# Interface substitutions in a minibinder against a GIY-YIG domain protein

The target is a GIY-YIG domain-containing protein from Alcanivoracaceae, possibly a single domain of it: MLEDEMPGSRRYYVYILTNRFHSTLYTGMTPDLRRRVIIHKLRSTTCFYNPRSNNKLVYFEAQQYAYLAVRRERMIKAMHRPDLLALISRHNPLWRDLAMDLDIIGTS

The starting design is a 77-residue minibinder: QPFSESDVDYLLSMPEFVRVLKEGIRRIARENGIPLSDEELDRNFRRIVIRLARRISGIRGLIALYRLFKLEEEEAQ

Backbone model:
């Protein structure tokens, strides 16, 4: 998990966010998935709320090196929509918000 | 994780919890271009915290966020 990928072995995450209607998909890459997810969720709670904001984490995968994560991010962004939906559904068939599974507590 | 708003109110009755959480939210907003003024944060704080709790692991998530922000403050000293 995120907390268990500690020093020497590095942790770059490629992730996919969607809105509550599942109508758009945003792919990103980050060395700190928990913080990145908090940023997107905080943005969705401010006084200028956008119900189509992509703050629901529906997919993530870890990569050991930044260049692998960049390559994977590019690959996912180039996927045709049906393949992208299949990728998400294979790993998260209920399309749950995976942020509920991230252990924010375990930063140390 | 289900939680009640009264559980949030209990946390928000603690001045140190409120101070740390506000400063951390303010810091994230500034660093990431989130349009949230100090006045808006103060005026809407309870609502923002409740909405955030619904989007993370509820009360457990808020406590974890407090601890993260507190550690960041201590490391900046």
């Amino acid at each position: 998990m995120l907390e268990d990928e500690m020093p020497g072995s590095r942790r770059y995450y490629v992730y996919i966010l969607t809105n509550r209607f599942h109508s758009t998909l945003y792919t990103g890459m980050t060395p700190d998935l928990r913080r990145r997810v908090i940023i997107h969720k905080l943005r969705s709670t401010t006084c200028f709320y956008n119900p189509r904001s992509n703050n629901k984490l529906v997919y993530f995968e870890a990569q050991q090196y930044a260049y692998l994560a960049v390559r994977r991010e590019r690959m996912i962004k180039a996927m045709h929509r049906p393949d992208l939906l299949a990728l998400i559904s294979r790993h998260n068939p209920l399309w749950r918000d995976l942020a509920m599974d991230l252990d924010i507590i375990g930063t140390s | 994780q289900p939680f009640s708003e009264s559980d949030v109110d209990y946390l928000l009755s603690m001045p140190e919890f409120v101070r740390v959480l506000k400063e951390g939210i303010r810091r994230i907003a500034r660093e990431n271009g989130i349009p949230l003024s100090d006045e808006e944060l103060d005026r809407n704080f309870r609502r923002i915290v409740i909405r955030l709790a619904r989007r993370i692991s509820g009360i457990r998530g808020l406590i974890a966020l407090y601890r993260l922000f507190k550690l960041e403050e201590e490391e900046a000293q």

The site centres on a target helix where nonpolar Ile38, Ile39 and Leu42 lie among basic Arg35, Lys41 and Arg43, followed by Thr45 and Thr46. Binder helices 2, 3 and 4 and the loop after helix 2 cover this stretch. Binder Glu31 and Glu72 form salt bridges with target Arg35, while helices 3 and 4 also reach target Ile104 and Ile105 near the C-terminus.

All structures and effects on binding are computed, and none has been measured. Each design is compared with the parent sequence, meaning the best one found up to that point.

## 1. Arg55→Glu and Leu68→Phe

With Arg55→Glu and Leu68→Phe in place, the target is predicted to be engaged better than by the starting design. In helix 3, Glu55 keeps a backbone hydrogen bond with target Lys41, gives up the arginine's contacts with target Ser44 and Thr45, and hydrogen-bonds to target Asn55. In helix 4, where Leu68 makes no consistent contact, Phe68 lies against target Arg34, Arg35 and Ile38.

An acid plausibly suits this basic surface, and an aromatic ring can cover the nonpolar parts of arginine side chains, but neither substitution can be credited alone. Both are carried forward.

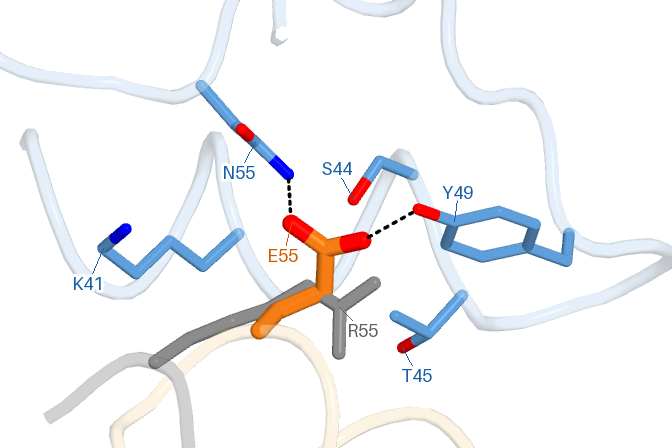
Arg55→Glu is shown with the old side chain in gray, the new one in orange, and target Lys41, Ser44, Thr45, Tyr49 and Asn55 in blue. Here and below, any dashes link polar atoms that lie close in one sampled model; some don't hold up in repeat predictions, and the text doesn't count them.

## 2. Ile34→Glu

Introducing Ile34→Glu into the loop after helix 2 decreases the binder's predicted affinity. Packing against target Arg43 and Thr46 gives way to a salt bridge with that arginine, which loses its backbone hydrogen bond with binder Asn32. The charge pair apparently does not replace a close nonpolar fit, and Ile34 is retained.

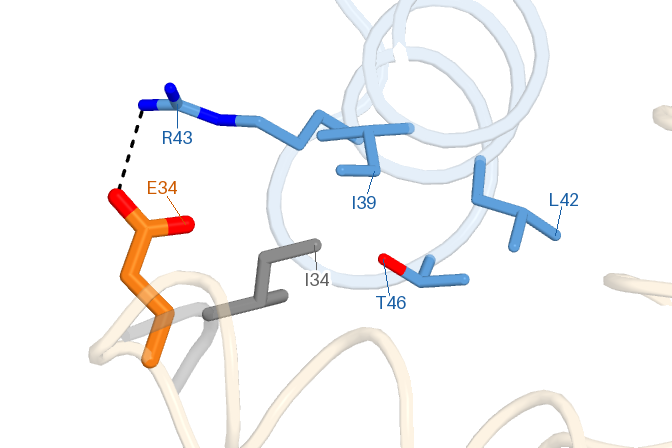
Ile34→Glu is shown beside target Ile39, Leu42, Arg43 and Thr46.

## 3. Glu31→Arg

With Glu31→Arg applied in helix 2, binding is expected to be reduced. The salt bridge to target Arg35 is replaced by a close approach of positive charges. That change probably outweighs the new packing of binder Pro35 on target Cys47 and binder Ile48 on target Thr46. The parent keeps Glu31.

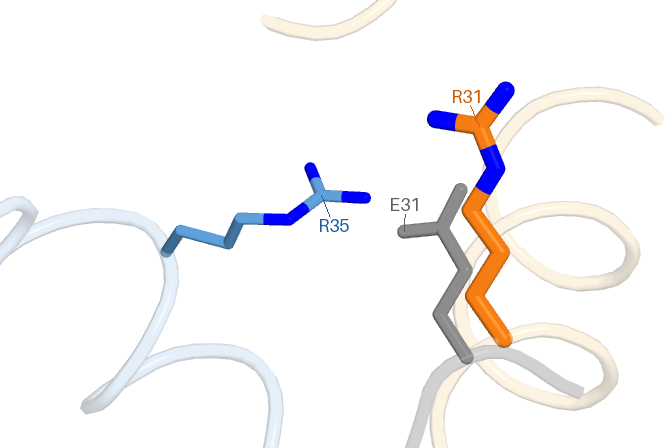
Glu31→Arg is shown with target Arg35.

## 4. Ile56→Arg

The design carrying Ile56→Arg in helix 3 is predicted to engage the target less well than the parent sequence. Arg56 preserves the packing against target Lys41 and adds a salt bridge to target Asp103. However, the binder shifts, separating its Leu52 from target Leu42 and breaking the hydrogen bond from its Glu55 to target Asn55. The rearrangement seems to cost more than the bridge returns, and the substitution is dropped.

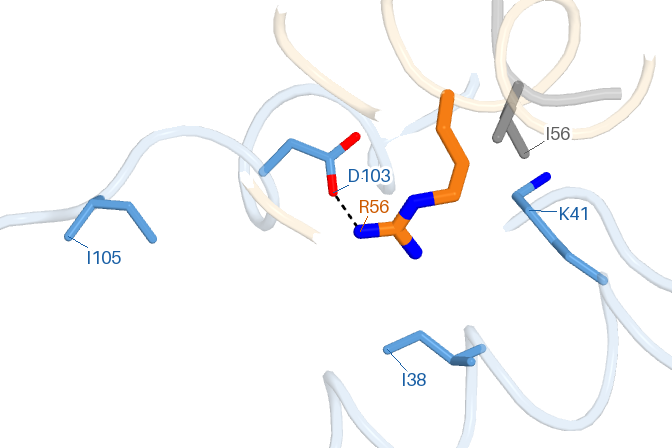
Ile56→Arg is shown among target Ile38, Lys41, Asp103 and Ile105.

## 5. Leu65→Glu

Introducing Leu65→Glu into helix 4 lowers the computed affinity. Glu65 still touches target Ile38 and gains a salt bridge to target Arg34, but the binder moves. Its Met-free helix 2 loses the contact between Ile28 and target Ile39, Phe68 leaves target Ile38, and Glu55 no longer bonds to target Asn55. A carboxylate is probably a poor neighbour for this nonpolar patch, and Leu65 stays.

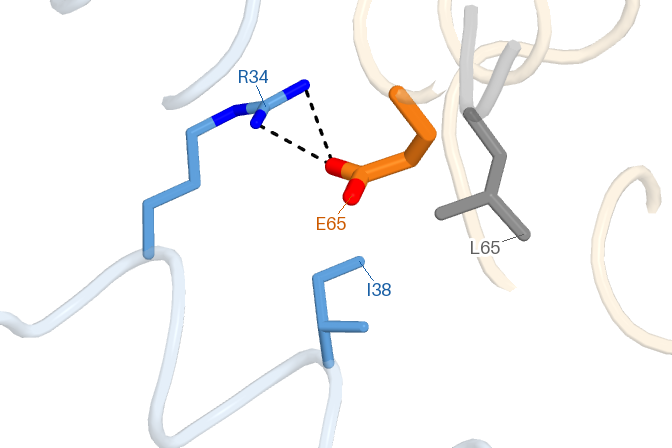
Leu65→Glu is shown next to target Arg34 and Ile38.

## 6. Ile34→Leu

With Ile34→Leu applied, predicted binding is essentially maintained. The binder repositions, and Leu34 rests against target Leu42 and Arg43, whereas Ile34 meets target Arg43 and Thr46. Together with design 2, this suggests that nonpolar bulk matters more here than exact branching. The parent sequence is unchanged.

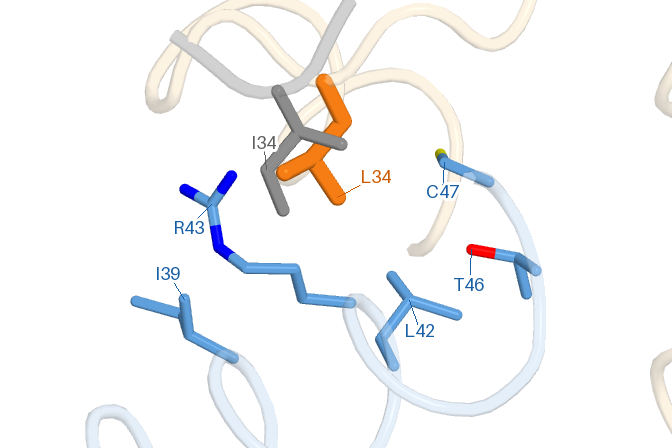
Ile34→Leu is shown with target Ile39, Leu42, Arg43, Thr46 and Cys47.

## 7. Leu65→Ala

With Leu65→Ala in place, modelled engagement is weaker than for the parent sequence. The methyl group only grazes target Ile38, the binder shifts, and its Glu55 loses the hydrogen bond to target Asn55. Since both alanine and glutamate fall short, position 65 appears to need reach as well as hydrophobicity. Leu65 is kept.

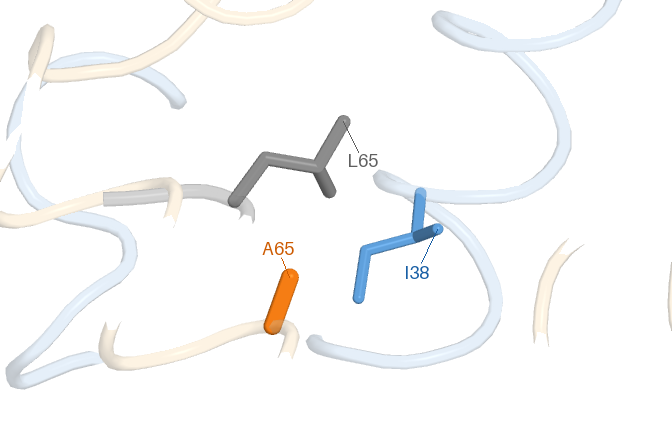
Leu65→Ala is shown opposite target Ile38.

## 8. Ile56→Phe

Introducing Ile56→Phe leaves the predicted affinity about the same. The ring keeps the contact with target Lys41 and extends to target Ile38, while binder Pro35 meets target Cys47. The position seems to tolerate a larger nonpolar group, although the extra contacts bring no evident benefit. Ile56 remains in the parent.

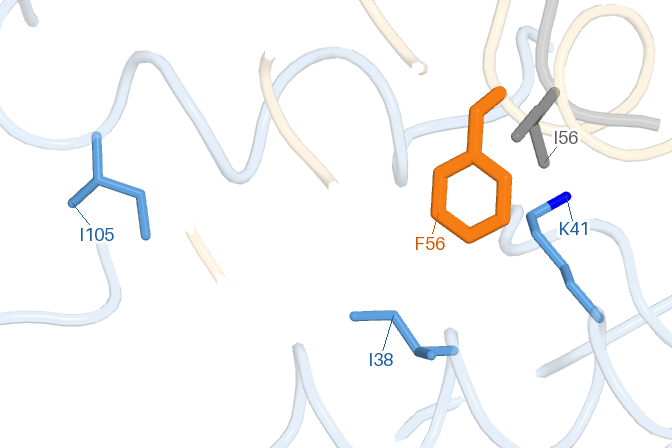
Ile56→Phe is shown with target Ile38, Lys41 and Ile105.

## 9. Leu52→Ile

With Leu52→Ile applied in helix 3, binding is predicted to weaken. Leu52 spans target Leu42 and Thr45, but Ile52 reaches only the former. New contacts from binder Ser57 to target Ile105 and binder Ala64 to target Ile104 do not make up the difference. Branching nearer the backbone may fit this surface, or the helix itself, less well. Leu52 is retained.

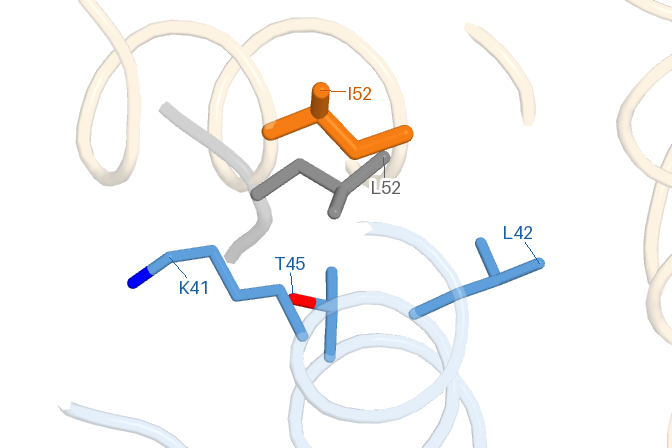
Leu52→Ile is shown against target Lys41, Leu42 and Thr45.

## 10. Ile34→Ala and Phe68→Trp

With Ile34→Ala and Phe68→Trp together, predicted engagement is far worse than for the parent sequence. No reliable bound arrangement emerges, so the new contacts are unknown. Alanine could forfeit the loop's packing against target Arg43 and Thr46, and tryptophan could fit poorly over target Arg34, Arg35 and Ile38. Their effects cannot be separated, and neither is adopted.

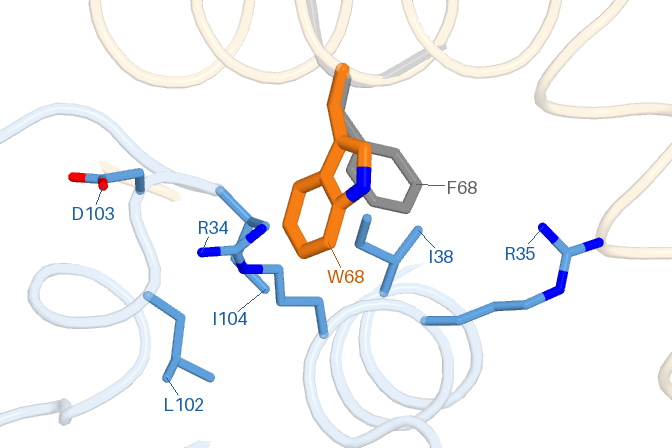
Phe68→Trp is overlaid on the parent's bound position, near target Arg34, Arg35, Ile38, Leu102, Asp103 and Ile104.

## 11. Ile28→Met

Introducing Ile28→Met into helix 2 increases the computed affinity. Ile28 contacts target Ile39 and Leu42, and Met28 extends this coverage to target Arg35 and Ile38. Binder Arg51 also gains a hydrogen bond to the backbone of target Thr45. The longer, flexible side chain probably follows the nonpolar face of the target helix more closely. Met28 joins the parent sequence.

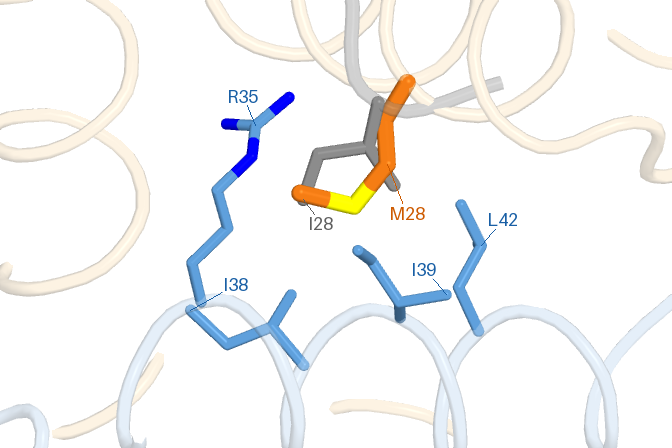
Ile28→Met is shown with target Arg35, Ile38, Ile39 and Leu42.

## 12. Ala29→Leu

With Ala29→Leu applied in helix 2, binding is expected to decline. Ala29 only brushes target Leu42, and Leu29 is similarly marginal against target Thr46. Nearby, binder Asn32 loses its backbone hydrogen bond with target Arg43, while binder Ile34 and Leu36 lose target Leu42 and Thr46, respectively. The added bulk may unseat the adjoining loop, and Ala29 is kept.

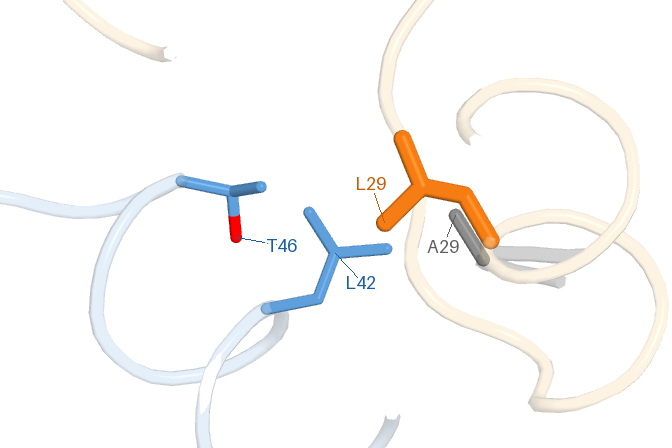
Ala29→Leu is shown near target Leu42 and Thr46.

## 13. Leu52→Lys

The design carrying Leu52→Lys is predicted to engage the target far less well than the parent sequence. Leu52 sits against target Leu42, whereas the lysine variant cannot be placed on the target with confidence. A likely cause is the burial of a positive charge on a nonpolar surface close to target Lys41. The substitution is discarded.

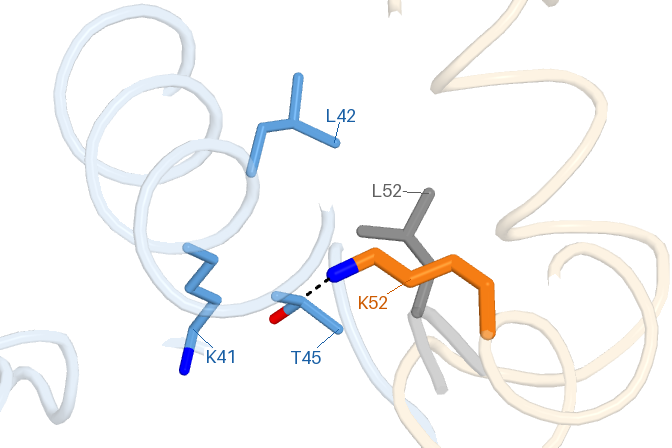
Leu52→Lys is shown with target Lys41, Leu42 and Thr45.

## 14. Ser57→Gly

Introducing Ser57→Gly into the loop between helices 3 and 4 greatly increases the predicted affinity. Ser57 rests against target Met100, while Gly57 makes only glancing contact with target Ala99 and Met100. The gains appear elsewhere: binder Ile56 and Ala64 now meet target Leu102, and binder Leu52 meets target Lys41.

Glycine lacks a side chain and permits unusual backbone angles, either of which might let the flanking helices settle against the target. Gly57 is carried forward.

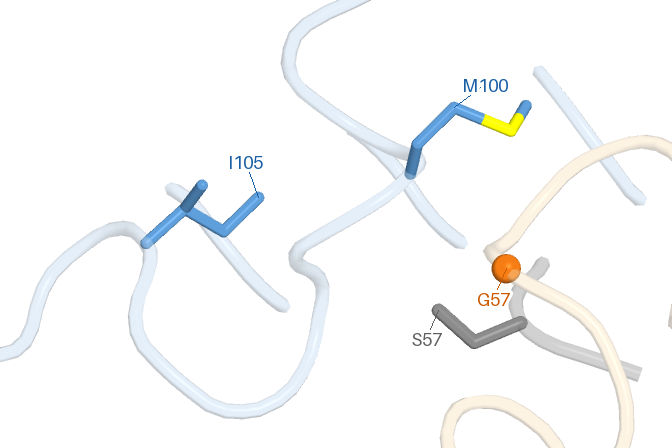
Ser57→Gly is shown beside target Met100 and Ile105.

## 15. Leu65→Gln and Phe68→Trp

With Leu65→Gln and Phe68→Trp applied, modelled binding is reduced. Gln65 keeps the contact with target Ile38 and hydrogen-bonds to target Arg34. Trp68 also touches that arginine but loses the phenylalanine's contacts with target Arg35 and Ile38. Although binder Ile56 gains target Ile38, binder Leu52 leaves target Leu42 and Thr45, and binder Arg51 loses its hydrogen bond to the latter.

Poorer central packing is a plausible cause, but it cannot be assigned to either substitution. Neither is kept.

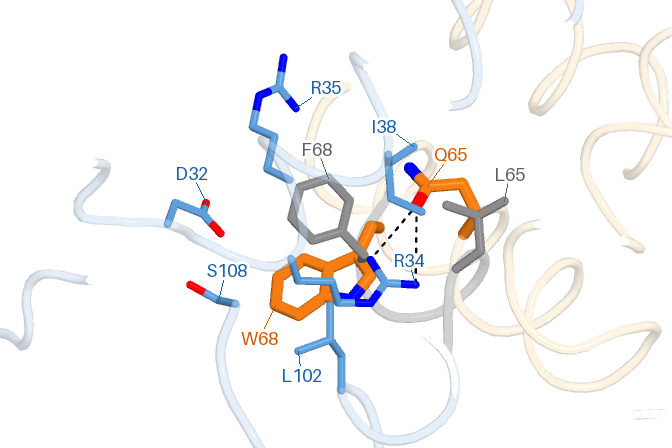
Leu65→Gln and Phe68→Trp are shown with target residues including Arg34, Arg35, Ile38 and Leu102.

## 16. Gly57→Glu

With Gly57→Glu in place, predicted engagement falls far below that of the parent sequence. Glu57 presses against target Met100, which glycine scarcely reaches, and the binder is displaced. Its Ala64 gains target Ile104, and its Glu55 moves away from the like charge of target Asp97. However, Glu55 also loses a salt bridge to target Lys41, and binder Arg51 no longer bonds to the backbone of target Thr45.

As with serine, a side chain here appears to hinder the seating of the neighbouring helices. Gly57 is retained.

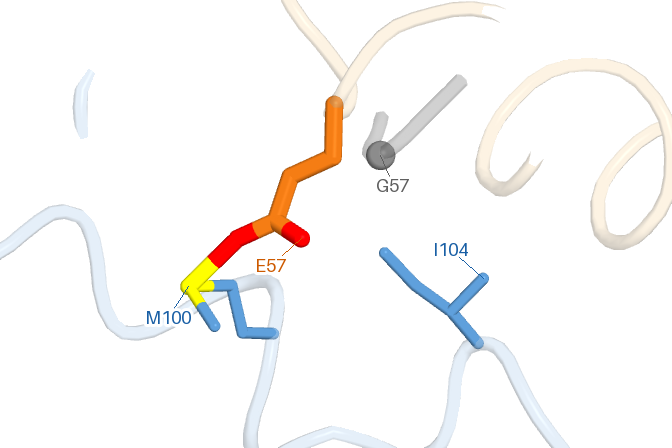
Gly57→Glu is shown next to target Met100 and Ile104.

## Final design and interface requirements

The best design is design 14, which combines Ile28→Met, Arg55→Glu, Ser57→Gly and Leu68→Phe: QPFSESDVDYLLSMPEFVRVLKEGIRRMARENGIPLSDEELDRNFRRIVIRLAREIGGIRGLIALYRFFKLEEEEAQ

It is predicted to bind far better than the starting design, and its interface is modelled with confidence.

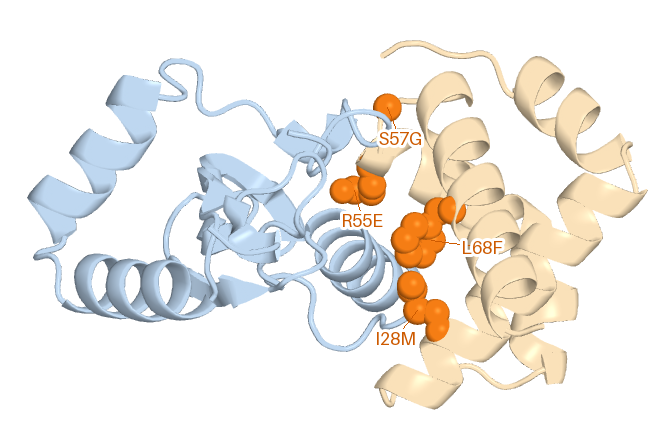
The final complex is shown with the target in pale blue, the binder in pale orange, and side chains that differ from the start as orange spheres.

The predictions favor a nonpolar core over target Ile38, Ile39 and Leu42, built from a flexible methionine at binder position 28 and leucines at 52 and 65. Binder positions 34 and 56 also favor hydrophobic side chains but tolerate some variation, with Ile or Leu at 34 and Ile or Phe at 56. Small residues are preferred at 29 and especially at 57, where glycine accompanies new packing against target Leu102.

Around the core, the favored binder sets Glu55 against target Lys41 and Asn55, and Phe68 over target Arg34, Arg35 and Ile38, although their benefit is predicted only as a pair. It also keeps acidic residues at 31 and 72, on the side facing target Arg35.

The predictions disfavor positive charge at binder positions 31, 52 and 56, isoleucine at 52, a short side chain at 65, and added bulk at 29 or 57. Trp68 is doubtful, having been tried only alongside other substitutions. New salt bridges from positions 34, 56 and 65 each come with lost contacts and weaker predicted binding, so nonpolar packing is the favored choice there.